User: The target is an ArsR family transcriptional regulator from Haloarcula: MSDQKQVRPQRLSAQLDAVRHADRRQILFALRDTERWQPSASDFDGDRSLVGEPAIPAALYHRHFPKLAEMGLIEWDRETHCVTRGPEYQRLRPLLACLSEYHHE
The starting design is a 72-residue minibinder: SYKELIKELKEIPEFKEIAEEFYQIEERILEGKPSEDARKNLEKKIKELHPDLYDVLKQILKQMFIEWRKNQ

This is the structural model for those sequences.
Amino acid sequence: MSDQKQVRPQRLSAQLDAVRHADRRQILFALRDTERWQPSASDFDGDRSLVGEPAIPAALYHRHFPKLAEMGLIEWDRETHCVTRGPEYQRLRPLLACLSEYHHE
Amino acid sequence: SYKELIKELKEIPEFKEIAEEFYQIEERILEGKPSEDARKNLEKKIKELHPDLYDVLKQILKQMFIEWRKNQ
Repeated sequence: MSDQKQVRPQRLSAQLDAVRHADRRQILFALRDTERWQPSASDFDGDRSLVGEPAIPAALYHRHFPKLAEMGLIEWDRETHCVTRGPEYQRLRPLLACLSEYHHE
Repeated sequence: SYKELIKELKEIPEFKEIAEEFYQIEERILEGKPSEDARKNLEKKIKELHPDLYDVLKQILKQMFIEWRKNQ
């Protein structure tokens, strides 16, 4: 039996931690169909009813991108903030499928 | 398959209690006796124990019942 069996519970626990936050789910779902993702204020139009303009949350840069990159789920260019799939992303796809609203063939 | 997901979830100590309930719900589905009460009770426990993952774990539970209905 291989060491892969011993790391499975840690992998799922990390995957659940990754998708726990809605902004991280949004990034990870976007990367299913897009090779590159880059933050835009319109992606975070959560204050659409405010008098101010839409803004990219600071937490994206100092919390979410570092966390996802540390987990190997994304590759992040700190200067451009361009995001691509990391080496562990493919292992996440079954969990993302379980969270998808698409349930038909 | 979420059978594999439930099995892996049972091996994580912090999720062991809810994973056992996921397993019991799947066993009832396989017997053709799904229980809405069991589903609602598990959703309540998930909200109490893992509020940050409520949306995630509830969706997994929803998919188990959707798959059963597809196979009827």
How does it sit on the target?

Model: It lies across two helical stretches of the target. From the binder's helix 1, L5 packs against target L12 and C98, E8 against target R8, L9 against target L12, and E11 against target P9. Binder I12, in the next loop, covers target P9, L12 and S13, while F15 in helix 2 meets target L16.

In a later binder loop, D52 and L53 rest against target R20, with L53 also reaching target L16. From helix 4, V56 contacts target V19 and L99, and Q59 shares that same leucine. All structures and outcomes discussed here are computed predictions, not measurements.

User: What does I12->V do?

Model: It is predicted to be harmful. The binder's loop isoleucine reaches target P9, L12 and S13, whereas valine, one carbon shorter, keeps only P9. The extra reach probably helps fill this patch.

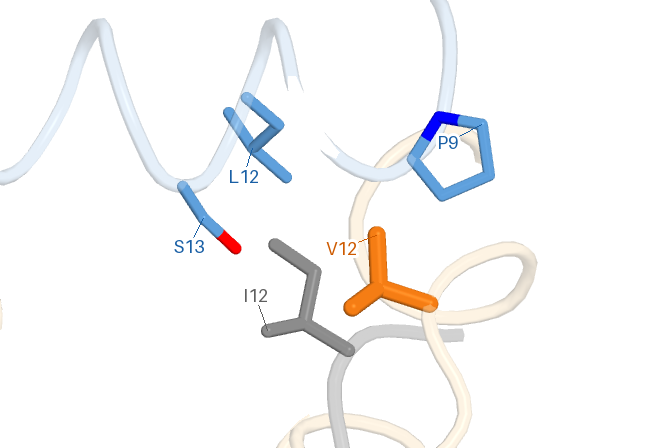
I12->V beside target P9, L12 and S13, with the old side chain gray, the new one orange and target residues blue. These views use one predicted model apiece and draw its polar contacts as dashes; some don't hold up in repeat predictions, and the text doesn't count them.

User: What about E11->F/D52->R/I66->N?

Model: This variant is predicted to be very harmful. Beforehand, binder E11 meets target P9, D52 meets target R20, and I66 in helix 4 has no stable contact. The variant cannot be placed reliably, and the damage cannot be traced to one mutation.

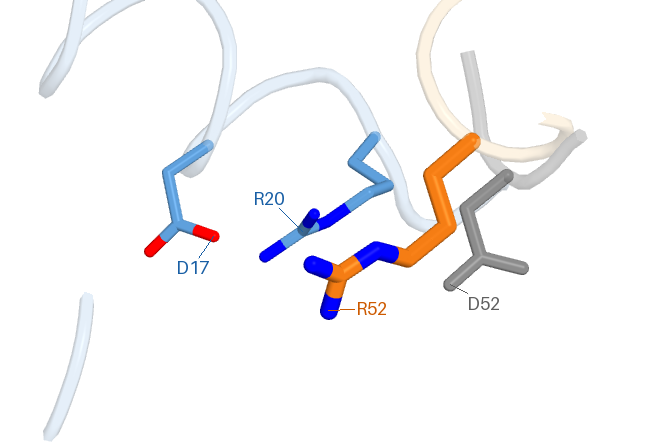
D52->R overlaid on the earlier design's pose, with target D17 and R20.

User: And E14->N?

Model: It is predicted to be strongly harmful. Binder E14 in helix 2 only grazes target S13, yet its replacement leaves the binding mode uncertain. The contacts don't explain this, though asparagine's poor fit in helices may contribute.

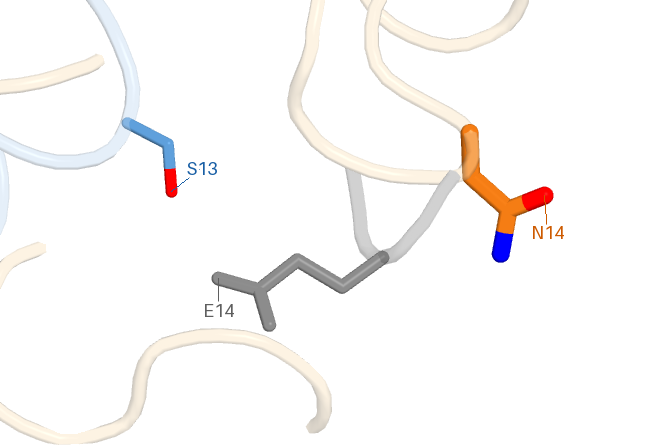
E14->N superimposed on the earlier design's pose, near target S13.

User: How does L53->K fare?

Model: This mutation is predicted to be very harmful. The binder's loop leucine sits against target L16 and R20, and with lysine no dependable pose emerges. A positive charge plausibly sits badly between a hydrophobic side chain and an arginine.

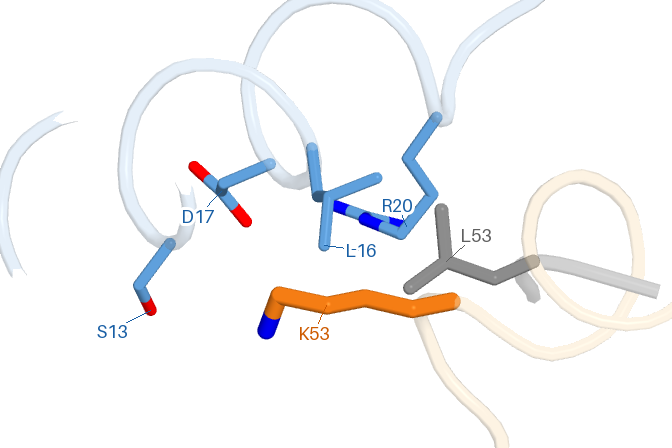
L53->K with target S13, L16, D17 and R20.

User: What happens with L5->A/E14->D/D52->L?

Model: The combination is predicted to be severely harmful, and its placement is unclear. Alanine has less bulk to offer target L12 and C98, aspartate near target S13 favors helices less than glutamate, and leucine removes a charge beside target R20. Any of these could matter.

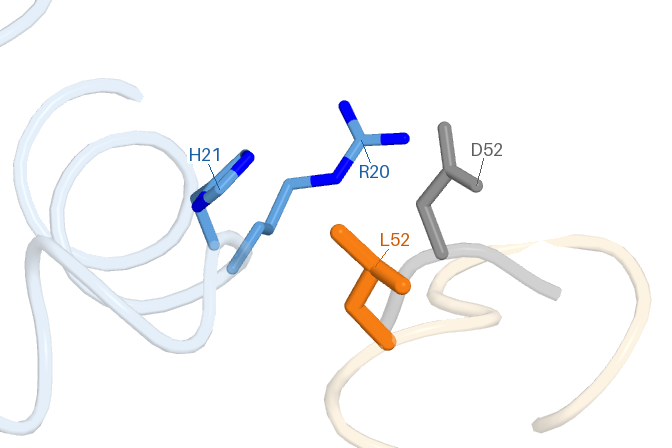
D52->L with target R20 and H21.

User: And L53->W/I66->Q/K70->Q?

Model: That set is predicted to be very harmful. Originally binder L53 contacts target L16 and R20, while in helix 4, I66 has no regular partner and K70 brushes target H103. The new contacts are unresolved. Tryptophan may be too large here, but it is not tested alone.

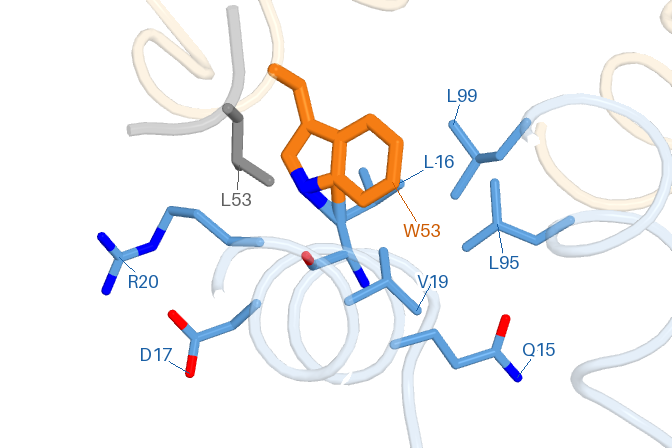
L53->W among target Q15, L16, D17, V19, R20, L95 and L99.

User: What does I60->L do?

Model: It is predicted to be harmful. Binder I60 in helix 4 lightly touches target L95 and C98, and the leucine variant has no trustworthy pose. The two side chains are the same size, so the position of the branch may matter.

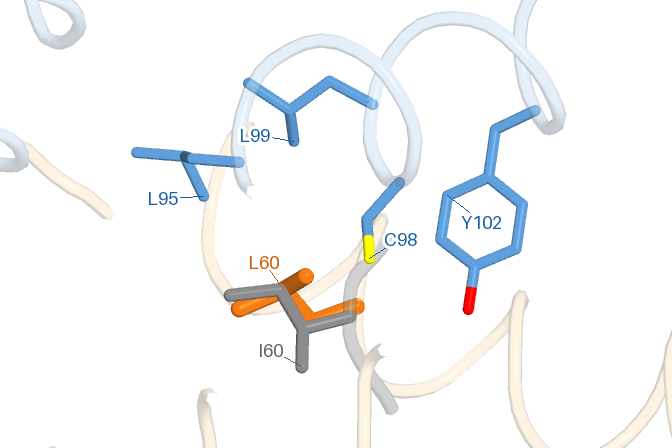
I60->L with target L95, C98, L99 and Y102.

User: How about L5->F/E8->F/Q63->L?

Model: Together they are predicted to be highly harmful. Binder L5 and E8 originally cover target R8, L12 and C98, and Q63 in helix 4 skims target C98, L99 and S100. Two new rings might crowd helix 1's contact face, but the resulting arrangement is too uncertain to tell.

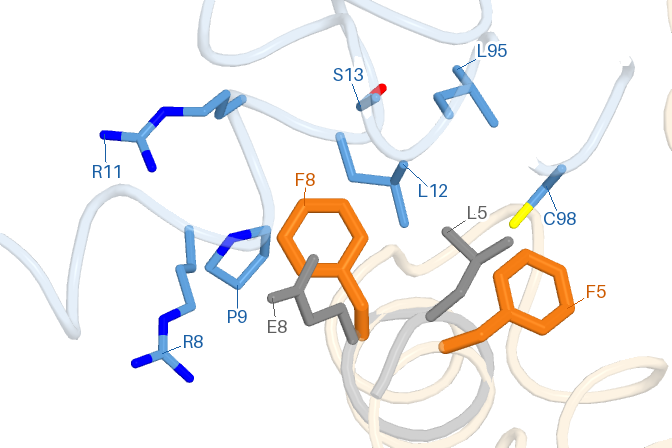
L5->F/E8->F overlaid on the earlier design's pose, with target residues including R8, L12 and C98.

User: And D52->E/Q59->E/Q63->D?

Model: This variant is predicted to be very harmful. It lengthens the binder's acid beside target R20 and replaces two neutral glutamines near target L99 with acids. No clear pose results. Charge beside that leucine could be costly, although no mutation is isolated.

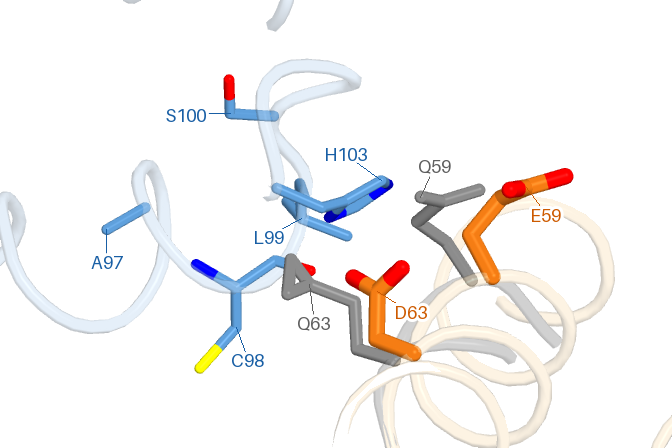
Q59->E/Q63->D superimposed on the earlier design's pose, with target A97, C98, L99, S100 and H103.

User: What about D52->K?

Model: It is predicted to be helpful, and this variant becomes the running best. Aspartate rests against target R20, whereas lysine only grazes it. Elsewhere, binder I60 gains packing against target C98, and binder I12 loses target S13. Placing a positive charge near arginine is not an obvious gain, and these contacts don't fully explain it.

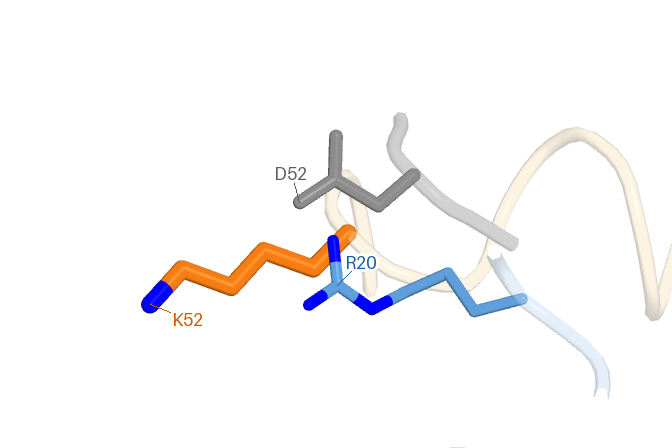
D52->K beside target R20.

User: How does E8->Q/L9->F/I12->L compare with that?

Model: It is predicted to be strongly harmful. In the running best, these three binder residues together cover target R8, P9 and L12. Changing them all leaves no reliable placement, perhaps because that patch needs a close match in shape.

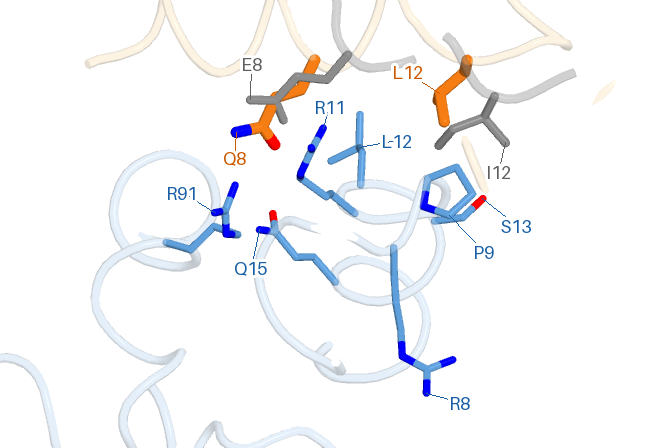
E8->Q/I12->L with target residues including R8, P9, L12 and S13.

User: And S1->E/Y2->R/E8->D?

Model: The trio is predicted to be very harmful. At the binder's N terminus, S1 brushes target C98 and Y2 packs against it, while E8 meets target R8. The variant's pose is unsettled. Charges around the cysteine or a shorter reach toward the arginine might be responsible.

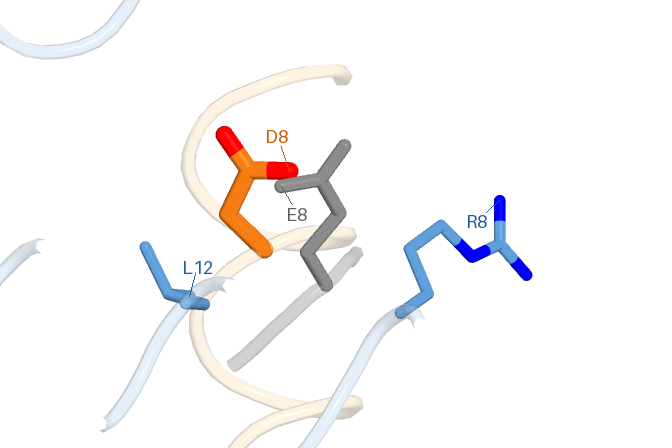
E8->D overlaid on the earlier design's pose, with target R8 and L12.

User: What does K52->W do?

Model: Tryptophan here is predicted to be severely harmful. The binder's lysine makes only glancing contact with target R20, but after the swap the binder cannot be positioned with confidence. A bulky ring may suit this polar spot poorly.

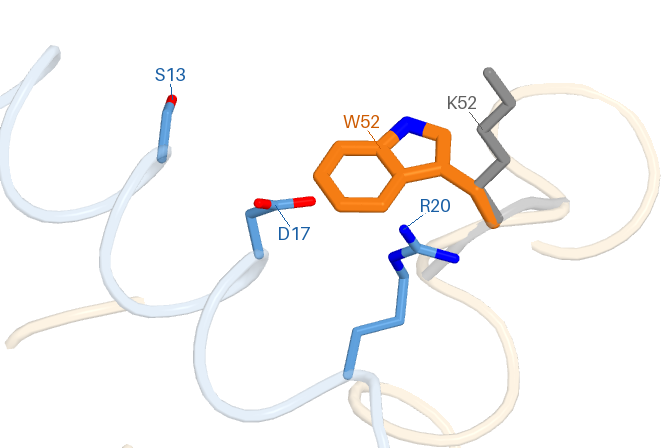
K52->W superimposed on the earlier design's pose, with target S13, D17 and R20.

User: How about E8->T/L53->F/Q63->N?

Model: This combination is predicted to be helpful, and all three mutations join K52 in the running best. Binder T8 keeps target R8 and adds target L12, while F53 retains leucine's contacts with target L16 and R20. Where Q63 lies against target L99 and S100, the shorter N63 hydrogen-bonds to the backbone of target C98 and L99 and contacts target E101.

Binder I12 also regains target S13, and K52 settles against target R20. The hydrogen bonds are a plausible source of the gain, but no mutation can take sole credit.

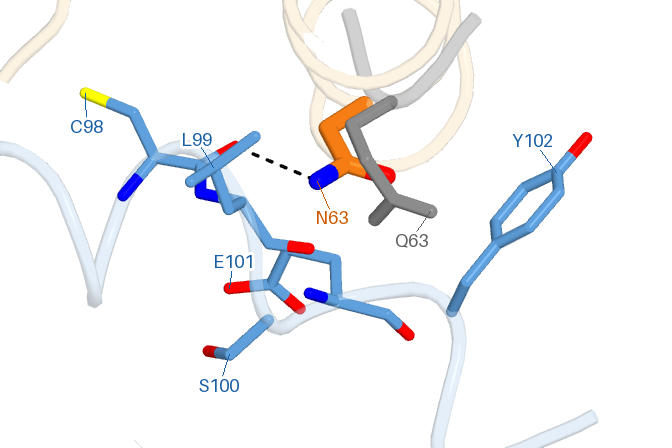
Q63->N with target C98, L99, S100, E101 and Y102.

User: And S1->L/Q59->I/I66->V?

Model: This variant is predicted to be harmful. Binder L1 packs against target A97 and C98, where serine only brushes C98. I59 keeps target L99 and adds Y102, and F53 gains target D17. However, shortening binder I66 gives up its contact with target Y102, and V56 loses target V19. Those losses may outweigh the additions.

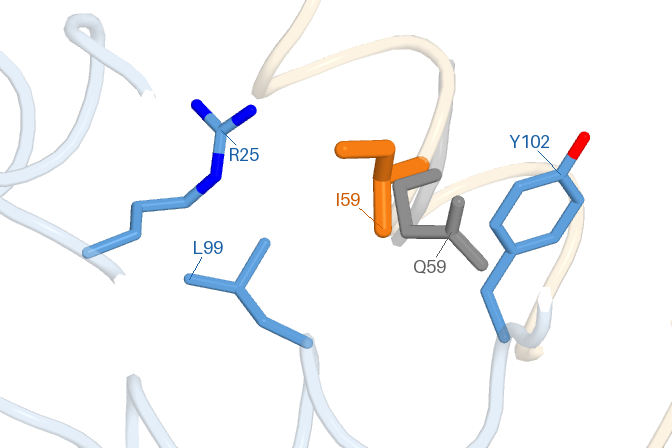
Q59->I with target R25, L99 and Y102.

User: What happens with F22->M/Q59->L/E67->A?

Model: The set is predicted to be helpful and is carried into the running best. Binder position 59 trades target L99 for target R25, Y102, H103 and E105. Position 22 in helix 2 has no lasting target contact before or after, and position 67 in helix 4 goes from none to grazing target E101.

Elsewhere, binder Y2 gains a hydrogen bond to the backbone of target C98 as N63 loses its own. Binder L5 adds target L95 and F53 adds target D17, while F15 loses target L16 and I60 loses target C98. Leucine's broader packing may contribute, but so may the other mutations.

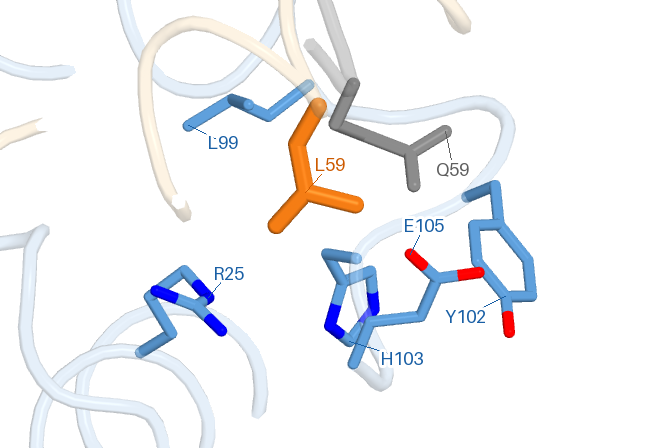
Q59->L with target R25, L99, Y102, H103 and E105.

User: What about E4->Q/V56->I/K62->I?

Model: It is predicted to be harmless but essentially neutral, so the running best stays. Binder Q4 in helix 1 newly brushes target R8, and I56 keeps valine's contacts with target V19, R20 and L99. In helix 4, position 62 exchanges a salt bridge to target E105 for a light touch on target Y102, and I60 loses target L99. That salt bridge seems dispensable in this combination.

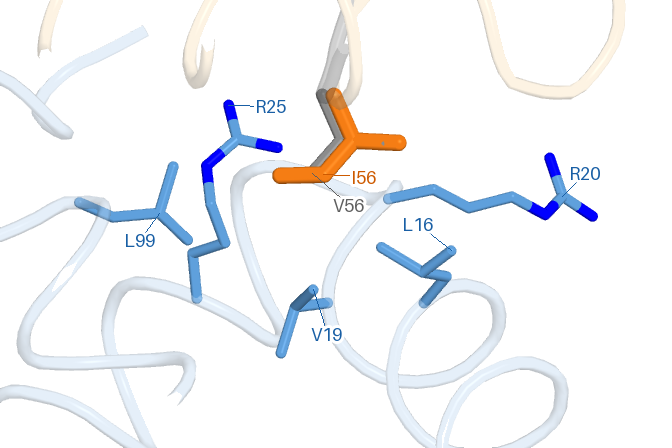
V56->I with target L16, V19, R20, R25 and L99.

User: And T8->I?

Model: This mutation is predicted to be harmful. The binder's threonine contacts target R8 and L12 and hydrogen-bonds to that arginine. Isoleucine adds target P9 but has no hydroxyl for the bond, which may explain the decline. Distant contacts shift too: binder N63 gains hydrogen bonds to the backbone of target C98 and L99 but loses the one to E101, L59 gains target L99, and I66 loses target E101.

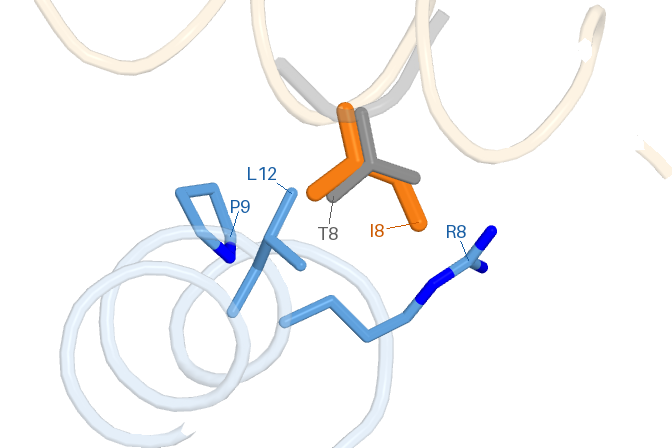
T8->I with target R8, P9 and L12.

User: Which design is best overall?

Model: The design carrying E8->T/F22->M/D52->K/L53->F/Q59->L/Q63->N/E67->A is predicted to be far better than the start, and its interface is modelled with confidence.
Its sequence is: SYKELIKTLKEIPEFKEIAEEMYQIEERILEGKPSEDARKNLEKKIKELHPKFYDVLKLILKNMFIAWRKNQ

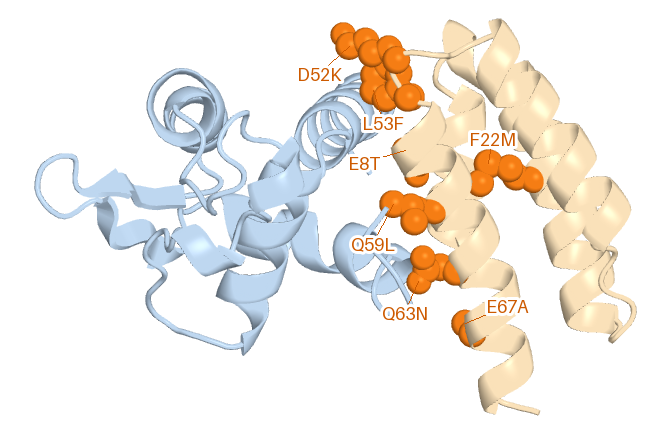
The final complex, with the target pale blue, the binder pale orange and side chains that differ from the start as orange spheres.

User: What does this target want from a binder?

Model: The predictions favor closely fitted hydrophobic side chains bordered by polar contacts. Around target P9 and L12, that means binder L5, L9 and I12, with isoleucine preferred over valine at 12. Binder T8 hydrogen-bonds to target R8 and does better than isoleucine, while Y2 bonds to the backbone of target C98.

Along target L16 to R20, they favor phenylalanine or leucine at binder position 53 and valine or isoleucine at 56. Lysine is favored at 52, where it ends up forming a salt bridge with target D17 despite the like charge of R20 nearby.

At the target's C-terminal end, the favored design packs with L59, I60 and I66, and its N63 hydrogen-bonds to the backbone of target E101 and Y102. Binder K70 and K62 form salt bridges with target E101 and E105 respectively, though the latter appears optional.

Single mutations argue most strongly against asparagine at binder position 14, tryptophan at 52 and lysine at 53, and also against leucine at 60. Aromatic rings at 5, 8 and 9, tryptophan at 53, and acids at 59 and 63 look unfavorable too, but that evidence comes only from combined mutations.